# Designing a minibinder against a VapC family toxin

The target is a bacterial VapC family toxin from a type II toxin-antitoxin system.

Target sequence: MALALDEEVPAEIVRLFERITDEGATVPSIWRYEVANVLLLPVRRQRIDVESFQAGLADLERLPVAVDGSSSDRAWDEGASIARRHGLTVYDAAYLELAIRLALPLATLDRKLAQAARAEGVEVIGG

Starting binder sequence: NNPSWGIIFNGIGYLPSIMAYLKSDDDEDPEEKFEELMKMIDKHVDDEEIREILKRLLEILYEAVR

The predicted pose of the binder on its target:
Amino acid sequence: MALALDEEVPAEIVRLFERITDEGATVPSIWRYEVANVLLLPVRRQRIDVESFQAGLADLERLPVAVDGSSSDRAWDEGASIARRHGLTVYDAAYLELAIRLALPLATLDRKLAQAARAEGVEVIGG
Amino acid sequence: NNPSWGIIFNGIGYLPSIMAYLKSDDDEDPEEKFEELMKMIDKHVDDEEIREILKRLLEILYEAVR
Repeated sequence: MALALDEEVPAEIVRLFERITDEGATVPSIWRYEVANVLLLPVRRQRIDVESFQAGLADLERLPVAVDGSSSDRAWDEGASIARRHGLTVYDAAYLELAIRLALPLATLDRKLAQAARAEGVEVIGG
Repeated sequence: NNPSWGIIFNGIGYLPSIMAYLKSDDDEDPEEKFEELMKMIDKHVDDEEIREILKRLLEILYEAVR
């Protein structure tokens, strides 16, 4: 199992990409902030320029990934309740709240979020 | 309401995990790991536009860690 963990990470990454390609994906609005923050890392390290960063964000908008319009409205109600029940941040709970409300599987490599999802009857991909 | 958009994607977990996988731990070769992911994307992602977007995303993430 220990050796399989390193080899399984590339397969899980590509399986997610296949699912997004074939079926699309839905995300809470916080996802846009998170991806922008990650793509800024190489800019700060002076490995890519601002134009490349902006092109990367534009590329992400062309993926079949839809932002759910209701997630922020639920953050202080069901989102906070899920976070409290499972010891999650409200940020992680937003993904689980969305999966529950839309009755869709949750793709995550975060073990704590995956455990919470299974406890709520949500199918987990990865983790 | 018809949820035709397949899965809920926890981006926080996946993007940092890609970068963590690519990082060299001392003398390991992150370039080899990067090329493996590129080959797997070529093999498994059928839509050409999405494939090229994902490959460009992977290039940016690799620049973050190399």

All structures and binding effects here are computed predictions, and none is an experimental measurement.

## The N-terminal loop and the face around target F17 and T21

The first candidate combines W5K and I12Y. Binder W5, in the N-terminal loop, rests on target G24 and P64 and has a backbone hydrogen bond to T26, while binder I12 in helix 1 touches target E34. The pair is predicted to bind about as well as the starting design, which remains the template, the design on which further changes are made. K5 only grazes the target and Y12 still meets target E34, suggesting that the tryptophan's contacts are dispensable.

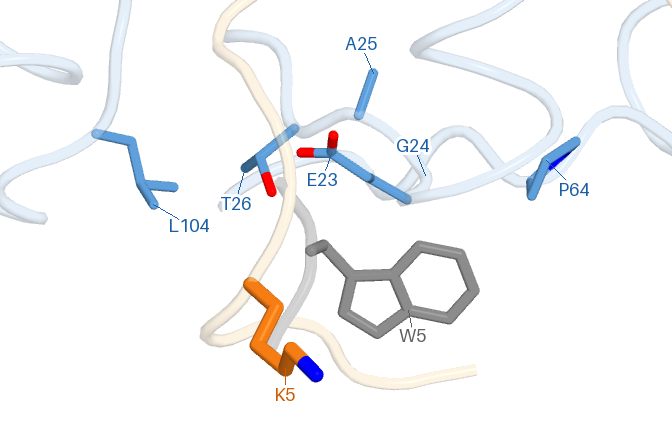
W5K near target G24, T26 and P64, with the old side chain in gray, the new one in orange and target residues in blue. Each close-up shows one of several predicted models, with close polar atoms joined by dashes; only those that persist from model to model count as bonds in the text.

Next comes L54F in helix 3, where the leucine lies against target F17 and L63. This candidate is predicted to bind better and becomes the template. The phenylalanine keeps both partners and also reaches target I20. Its larger ring probably fills this hydrophobic patch more completely, and the gain comes even though some hydrogen bonds elsewhere drop out of the model.

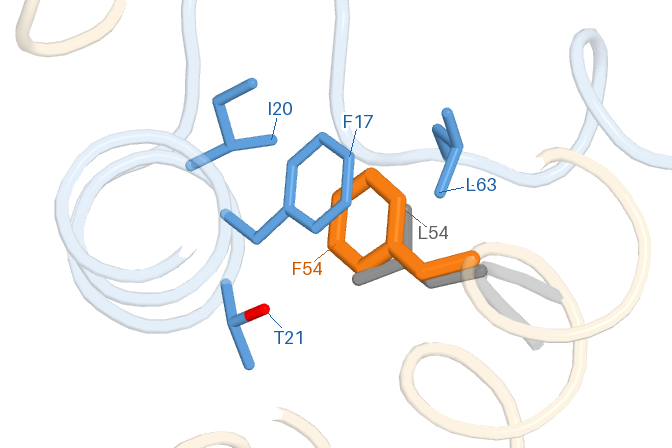
L54F with target F17, I20, T21 and L63.

V45A shortens a residue in the loop between helices 2 and 3 that now touches target F17 and T21. The calculation disfavors it. Alanine still reaches target F17 but loses T21, so the branched valine seems useful for covering the edge of this patch.

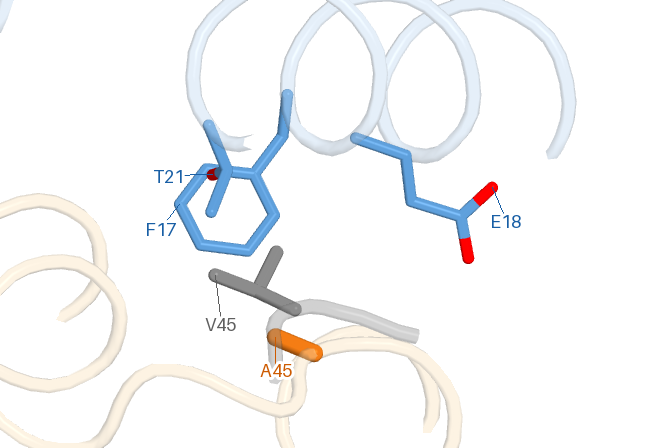
V45A beside target F17, E18 and T21.

N1Q lengthens the binder's first residue, which has no lasting contact with the target. Predicted binding is essentially unchanged, and the template keeps N1. Glutamine finds no steady partner either, as is plausible for a loose chain end.

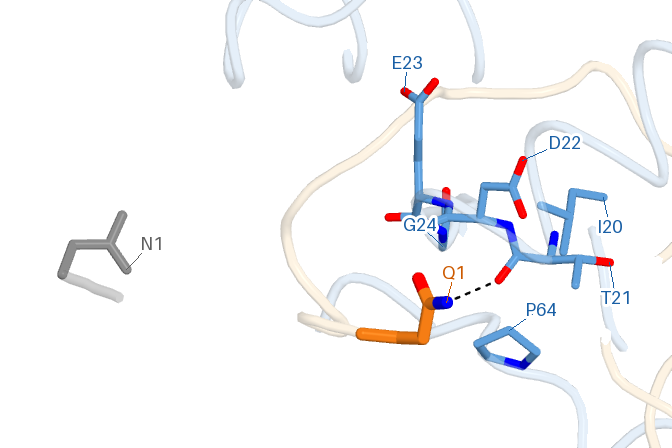
N1Q, with the old binder overlaid on the new pose, and target D22, E23 and G24.

I50W and I60V are made together in helix 3, where I50 sits on target T21 and P64 and binder I60 touches target I48. The result is expected to be a much weaker binder. W50 adds target R62 and L63, and V60 adds target L39, but binder F9 and V45 lose some of their packing. A bulky indole may displace its surroundings, although its effect cannot be separated from that of I60V.

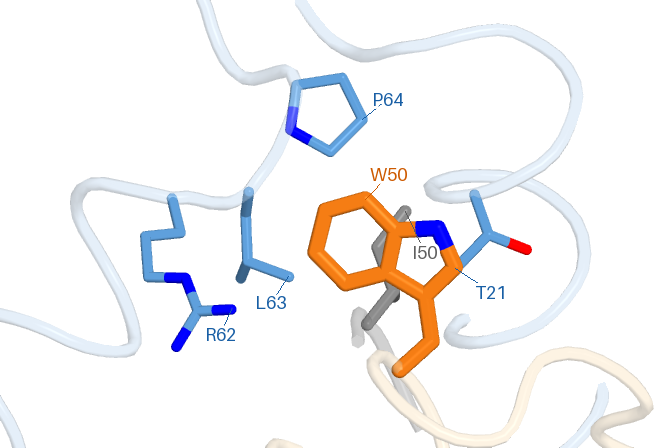
I50W among target T21, R62, L63 and P64.

## The binder's strand and helices 1 and 2

The next candidate pairs N10D with H44K. Binder N10, just after the strand, lies against target Y95, T108 and L113 and shares a backbone hydrogen bond with A107; binder H44 in helix 2 touches target V14. The calculation shows no real preference, so the template stands. D10 retains the backbone bond and hydrogen-bonds to target T108, which may offset bringing a negative charge near target D92. K44 still touches target V14.

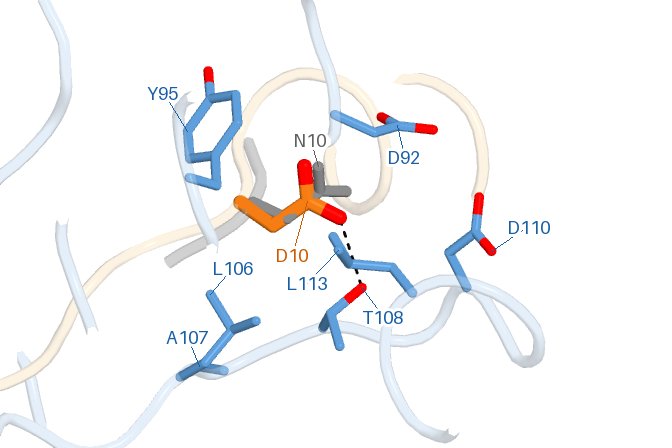
N10D with target D92, Y95, A107 and T108.

I18T and M40R put polar side chains at hydrophobic contacts: I18 in helix 1 meets target I13, and M40 in helix 2 meets target P10 and V14. This candidate is level with the template by the score and is not adopted. T18 preserves its contact, while R40 holds target V14 but gives up P10. The threonine methyl and the arginine's aliphatic stem may supply enough nonpolar surface.

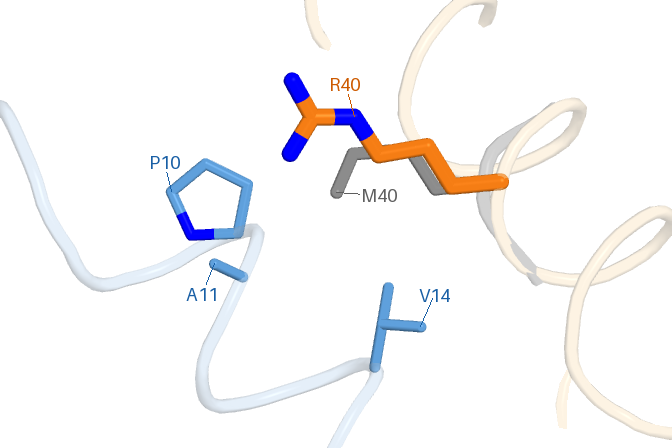
M40R next to target P10, A11 and V14.

Y14N and I50V both reduce side-chain size. Binder Y14 in helix 1 spans target L16, A107, T108 and L109, and binder I50 covers target T21 and P64. Together the changes are predicted to destabilize the complex. N14 hydrogen-bonds to the target backbone at A107 and L109 but no longer reaches L16, and V50 loses target P64. The new polar bonds apparently do not repay the lost packing, though either change could be responsible.

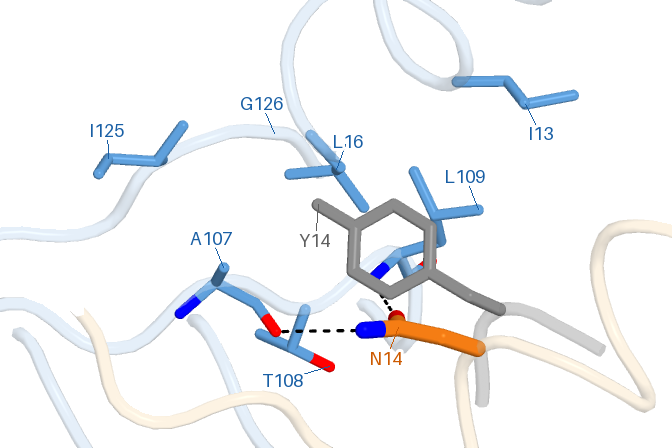
Y14N with target L16, A107, T108 and L109.

F9W comes with D26S. On the binder's strand, F9 is surrounded by target L16, I20, A25, V27, W31 and V65, while binder loop residue D26 sits near the like charge of target D6. The calculation favors this candidate, and both changes join L54F in the template.

W9 contacts target L16, I20, W31 and V65 and restores a backbone hydrogen bond to T26. Nearby, binder N10, G13 and Y14 gain hydrogen bonds to target T108, L109 and I125, respectively. S26 has no steady target contact. The larger ring may seat the strand better and the serine may relieve repulsion, but neither change is tested alone.

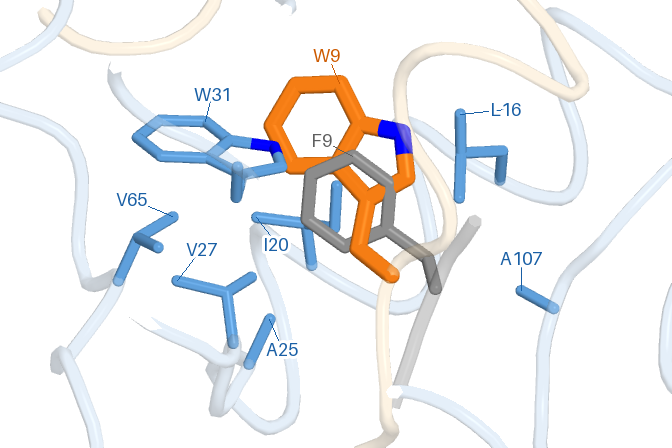
F9W among target L16, I20, W31 and V65.

E36L replaces a helix 2 glutamate that has no persistent target partner. It is inferior by the score. The leucine does reach target P10, but binder H44 loses its packing against target E18. These contacts do not clearly explain the result; one possibility is that a partly exposed site suits a charged residue better.

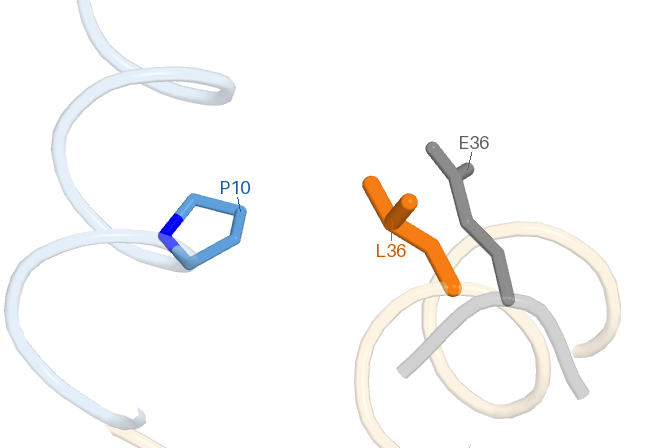
E36L and target P10.

G13R adds a long, charged side chain in helix 1, where the glycine shares a backbone hydrogen bond with target L109. The candidate is predicted to bind worse. R13 forms salt bridges with target D92 and D110, yet the bond to L109 disappears, as does the one from binder Y14 to target I125. Close backbone approach seems to be worth more here than added charge pairing.

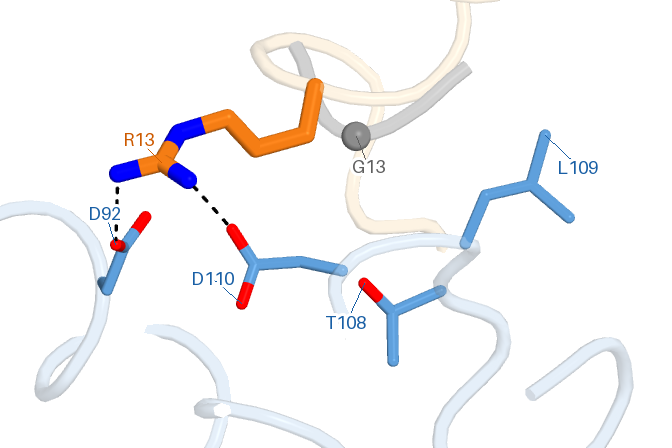
G13R with target D92, L109 and D110.

## The pocket around target Y95 and the rim around V14

N10Y and F54Y introduce tyrosines at separate sites. Binder N10 nestles against target Y95, T108 and L113, with hydrogen bonds to A107 and T108, and binder F54 contacts target F17, I20 and L63. The calculation strongly disfavors the pair. Y10 hydrogen-bonds to target D92 in place of T108. Y54 bonds to target T21 and the backbone of F17 but loses I20. Crowding at position 10 or the cost of burying a hydroxyl at position 54 could each account for the drop.

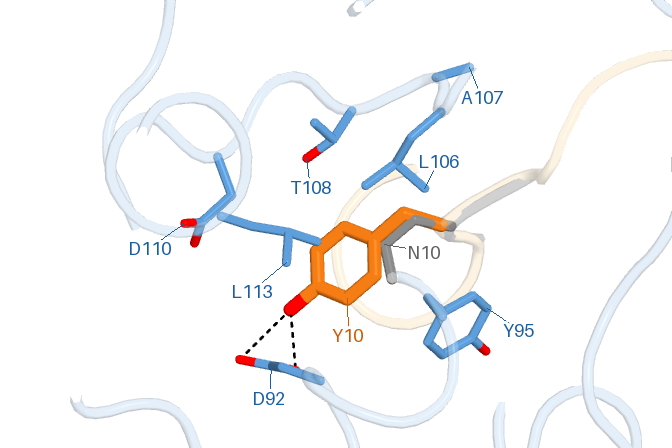
N10Y with target D92, Y95, T108 and D110.

H44K now appears alone, on a template whose histidine touches target V14 and hydrogen-bonds to E18. Predicted binding stays about the same, and H44 is retained. Lysine keeps only the contact with target V14, so the bond to E18 probably contributes little.

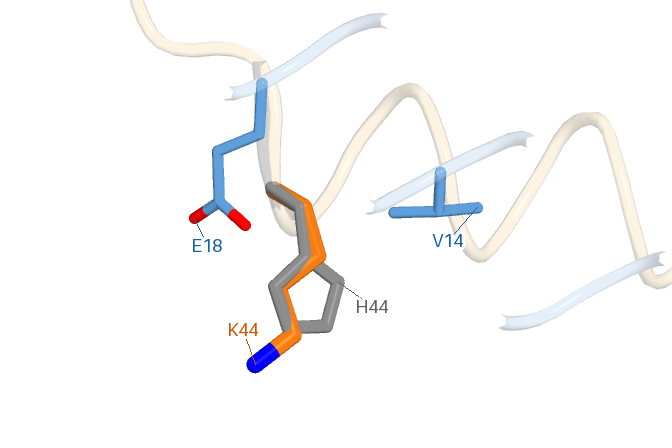
H44K beside target V14 and E18.

M40R is also tried by itself, replacing the methionine that lies on target P10 and V14. It is neither superior nor inferior by the score, leaving the template as it is. Arginine again keeps target V14 and lets go of P10, consistent with a tolerant position at the rim.

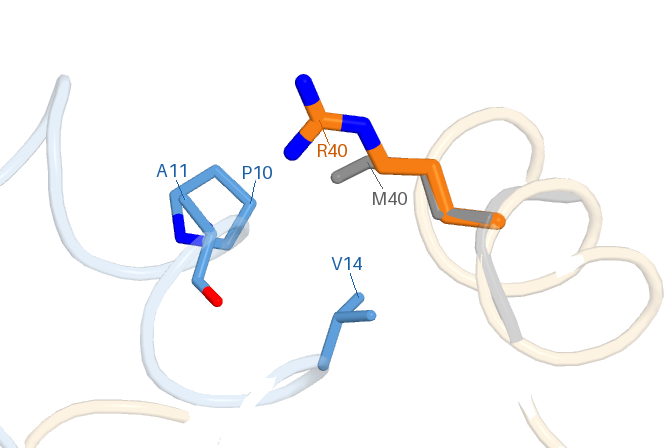
M40R with target P10, A11 and V14.

## The flanks of the strand and the contact at target T21 and P64

N10D and I50D place acids at the binder's contacts with target Y95, T108 and L113 and with target T21 and P64, respectively. This candidate is expected to be a weaker binder. D10 keeps the asparagine's contacts, though it lies near the like charge of target D92. D50 hydrogen-bonds to target T21 and trades P64 for L63. Because N10D was tolerated in an earlier pairing, the charge at position 50 is the likelier cause.

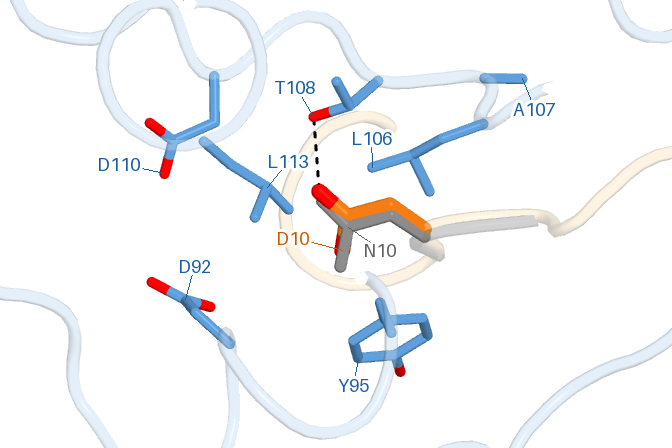
N10D among target D92, Y95, T108 and L113.

S4N alters an N-terminal loop residue that only brushes target L104. The calculation is indifferent, and the change is not carried forward. Asparagine makes glancing contact with target L102 and L104, probably too little to matter. The hydrogen bond from binder Y14 to target I125 also vanishes, which suggests that it is not essential.

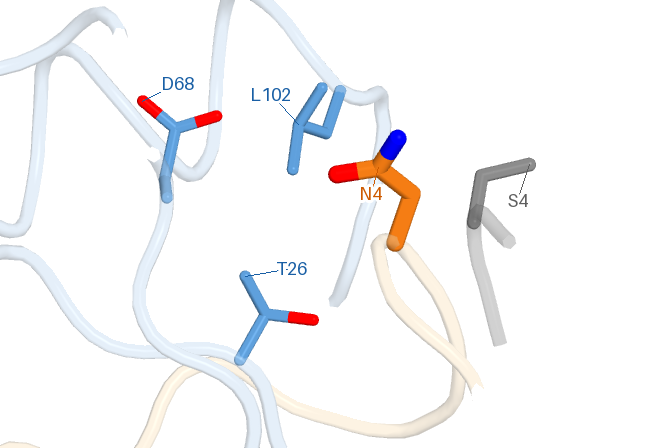
S4N with target T26, D68 and L102.

I18T is then combined with I50D, replacing the isoleucines that meet target I13 and target T21 and P64, respectively. The pair is predicted to destabilize the complex greatly. T18 still touches target I13, while D50 again bonds to target T21 and leaves P64. The earlier tolerance of I18T points toward the cost of desolvating the aspartate, although the threonine may add to the penalty.

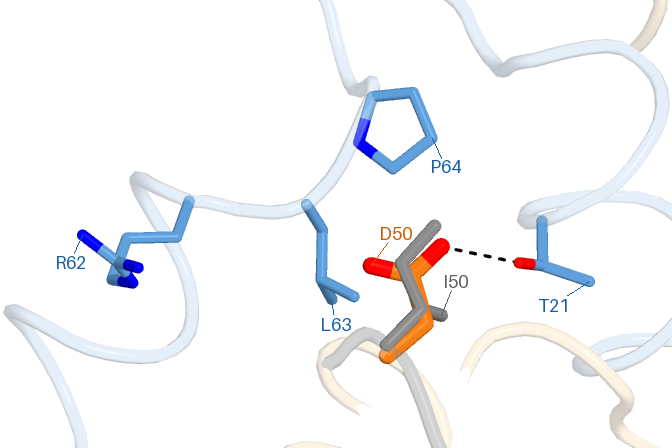
I50D with target T21, L63 and P64.

Y14L is paired with I50D as well. Binder Y14 covers target L16, A107, T108 and L109 and bonds to the backbone of I125, while binder I50 rests on target T21 and P64. This candidate is predicted to bind far worse. L14 retains only target L16 and L109, D50 retains only target T21, and binder G13 loses its backbone bond. Thinner packing at both sites is a plausible reason, but their shares are unknown.

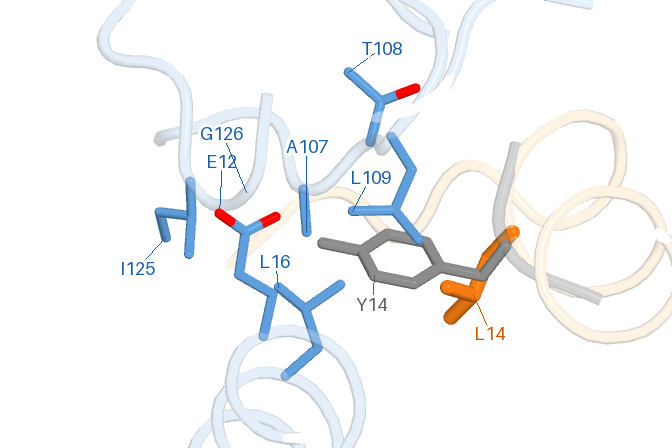
Y14L with target L16, A107, L109 and I125.

## The whole interface

The best design overall carries F9W, D26S and L54F. It is predicted to bind far better than the start, and its interface is modelled with confidence.

Final binder sequence: NNPSWGIIWNGIGYLPSIMAYLKSDSDEDPEEKFEELMKMIDKHVDDEEIREIFKRLLEILYEAVR

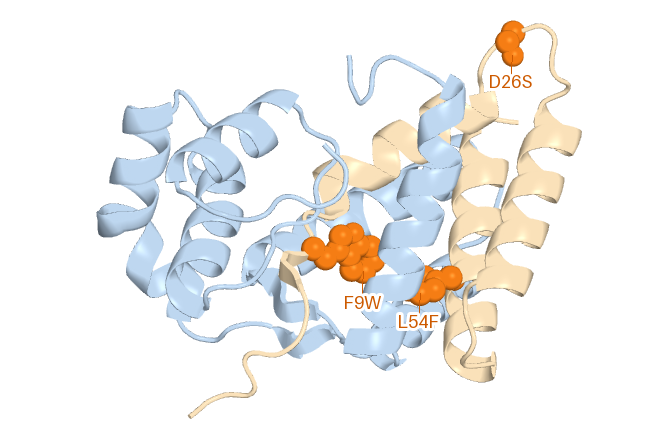
The final complex, with the target in pale blue, the binder in pale orange and the side chains from F9W, D26S and L54F as orange spheres.

The predictions favor a hydrophobic binder strand, I7, I8 and W9, that together with N10 pairs its backbone with target G24, T26, P105 and A107. They favor a large aromatic at binder position 9 and a neutral residue at 26, though only as a jointly tested pair. Beyond the strand, the preferred pattern is a small polar residue at 10, glycine at 13 for close approach to target L109, and the broad ring of tyrosine at 14.

Against target F17, I20, T21, L63 and P64, the calculation prefers nonpolar side chains of fitting size: phenylalanine at binder position 54, valine at 45 and isoleucine at 50. Every candidate that makes position 50 larger, smaller or charged is disfavored, although each carries a second change. Binder positions 1, 4, 5, 12, 18, 40 and 44 appear more permissive.

The predictions argue against leucine at binder position 36, against tyrosines at 10 and 54 together, and against giving up snug packing or backbone pairing for a new salt bridge or side-chain hydrogen bond.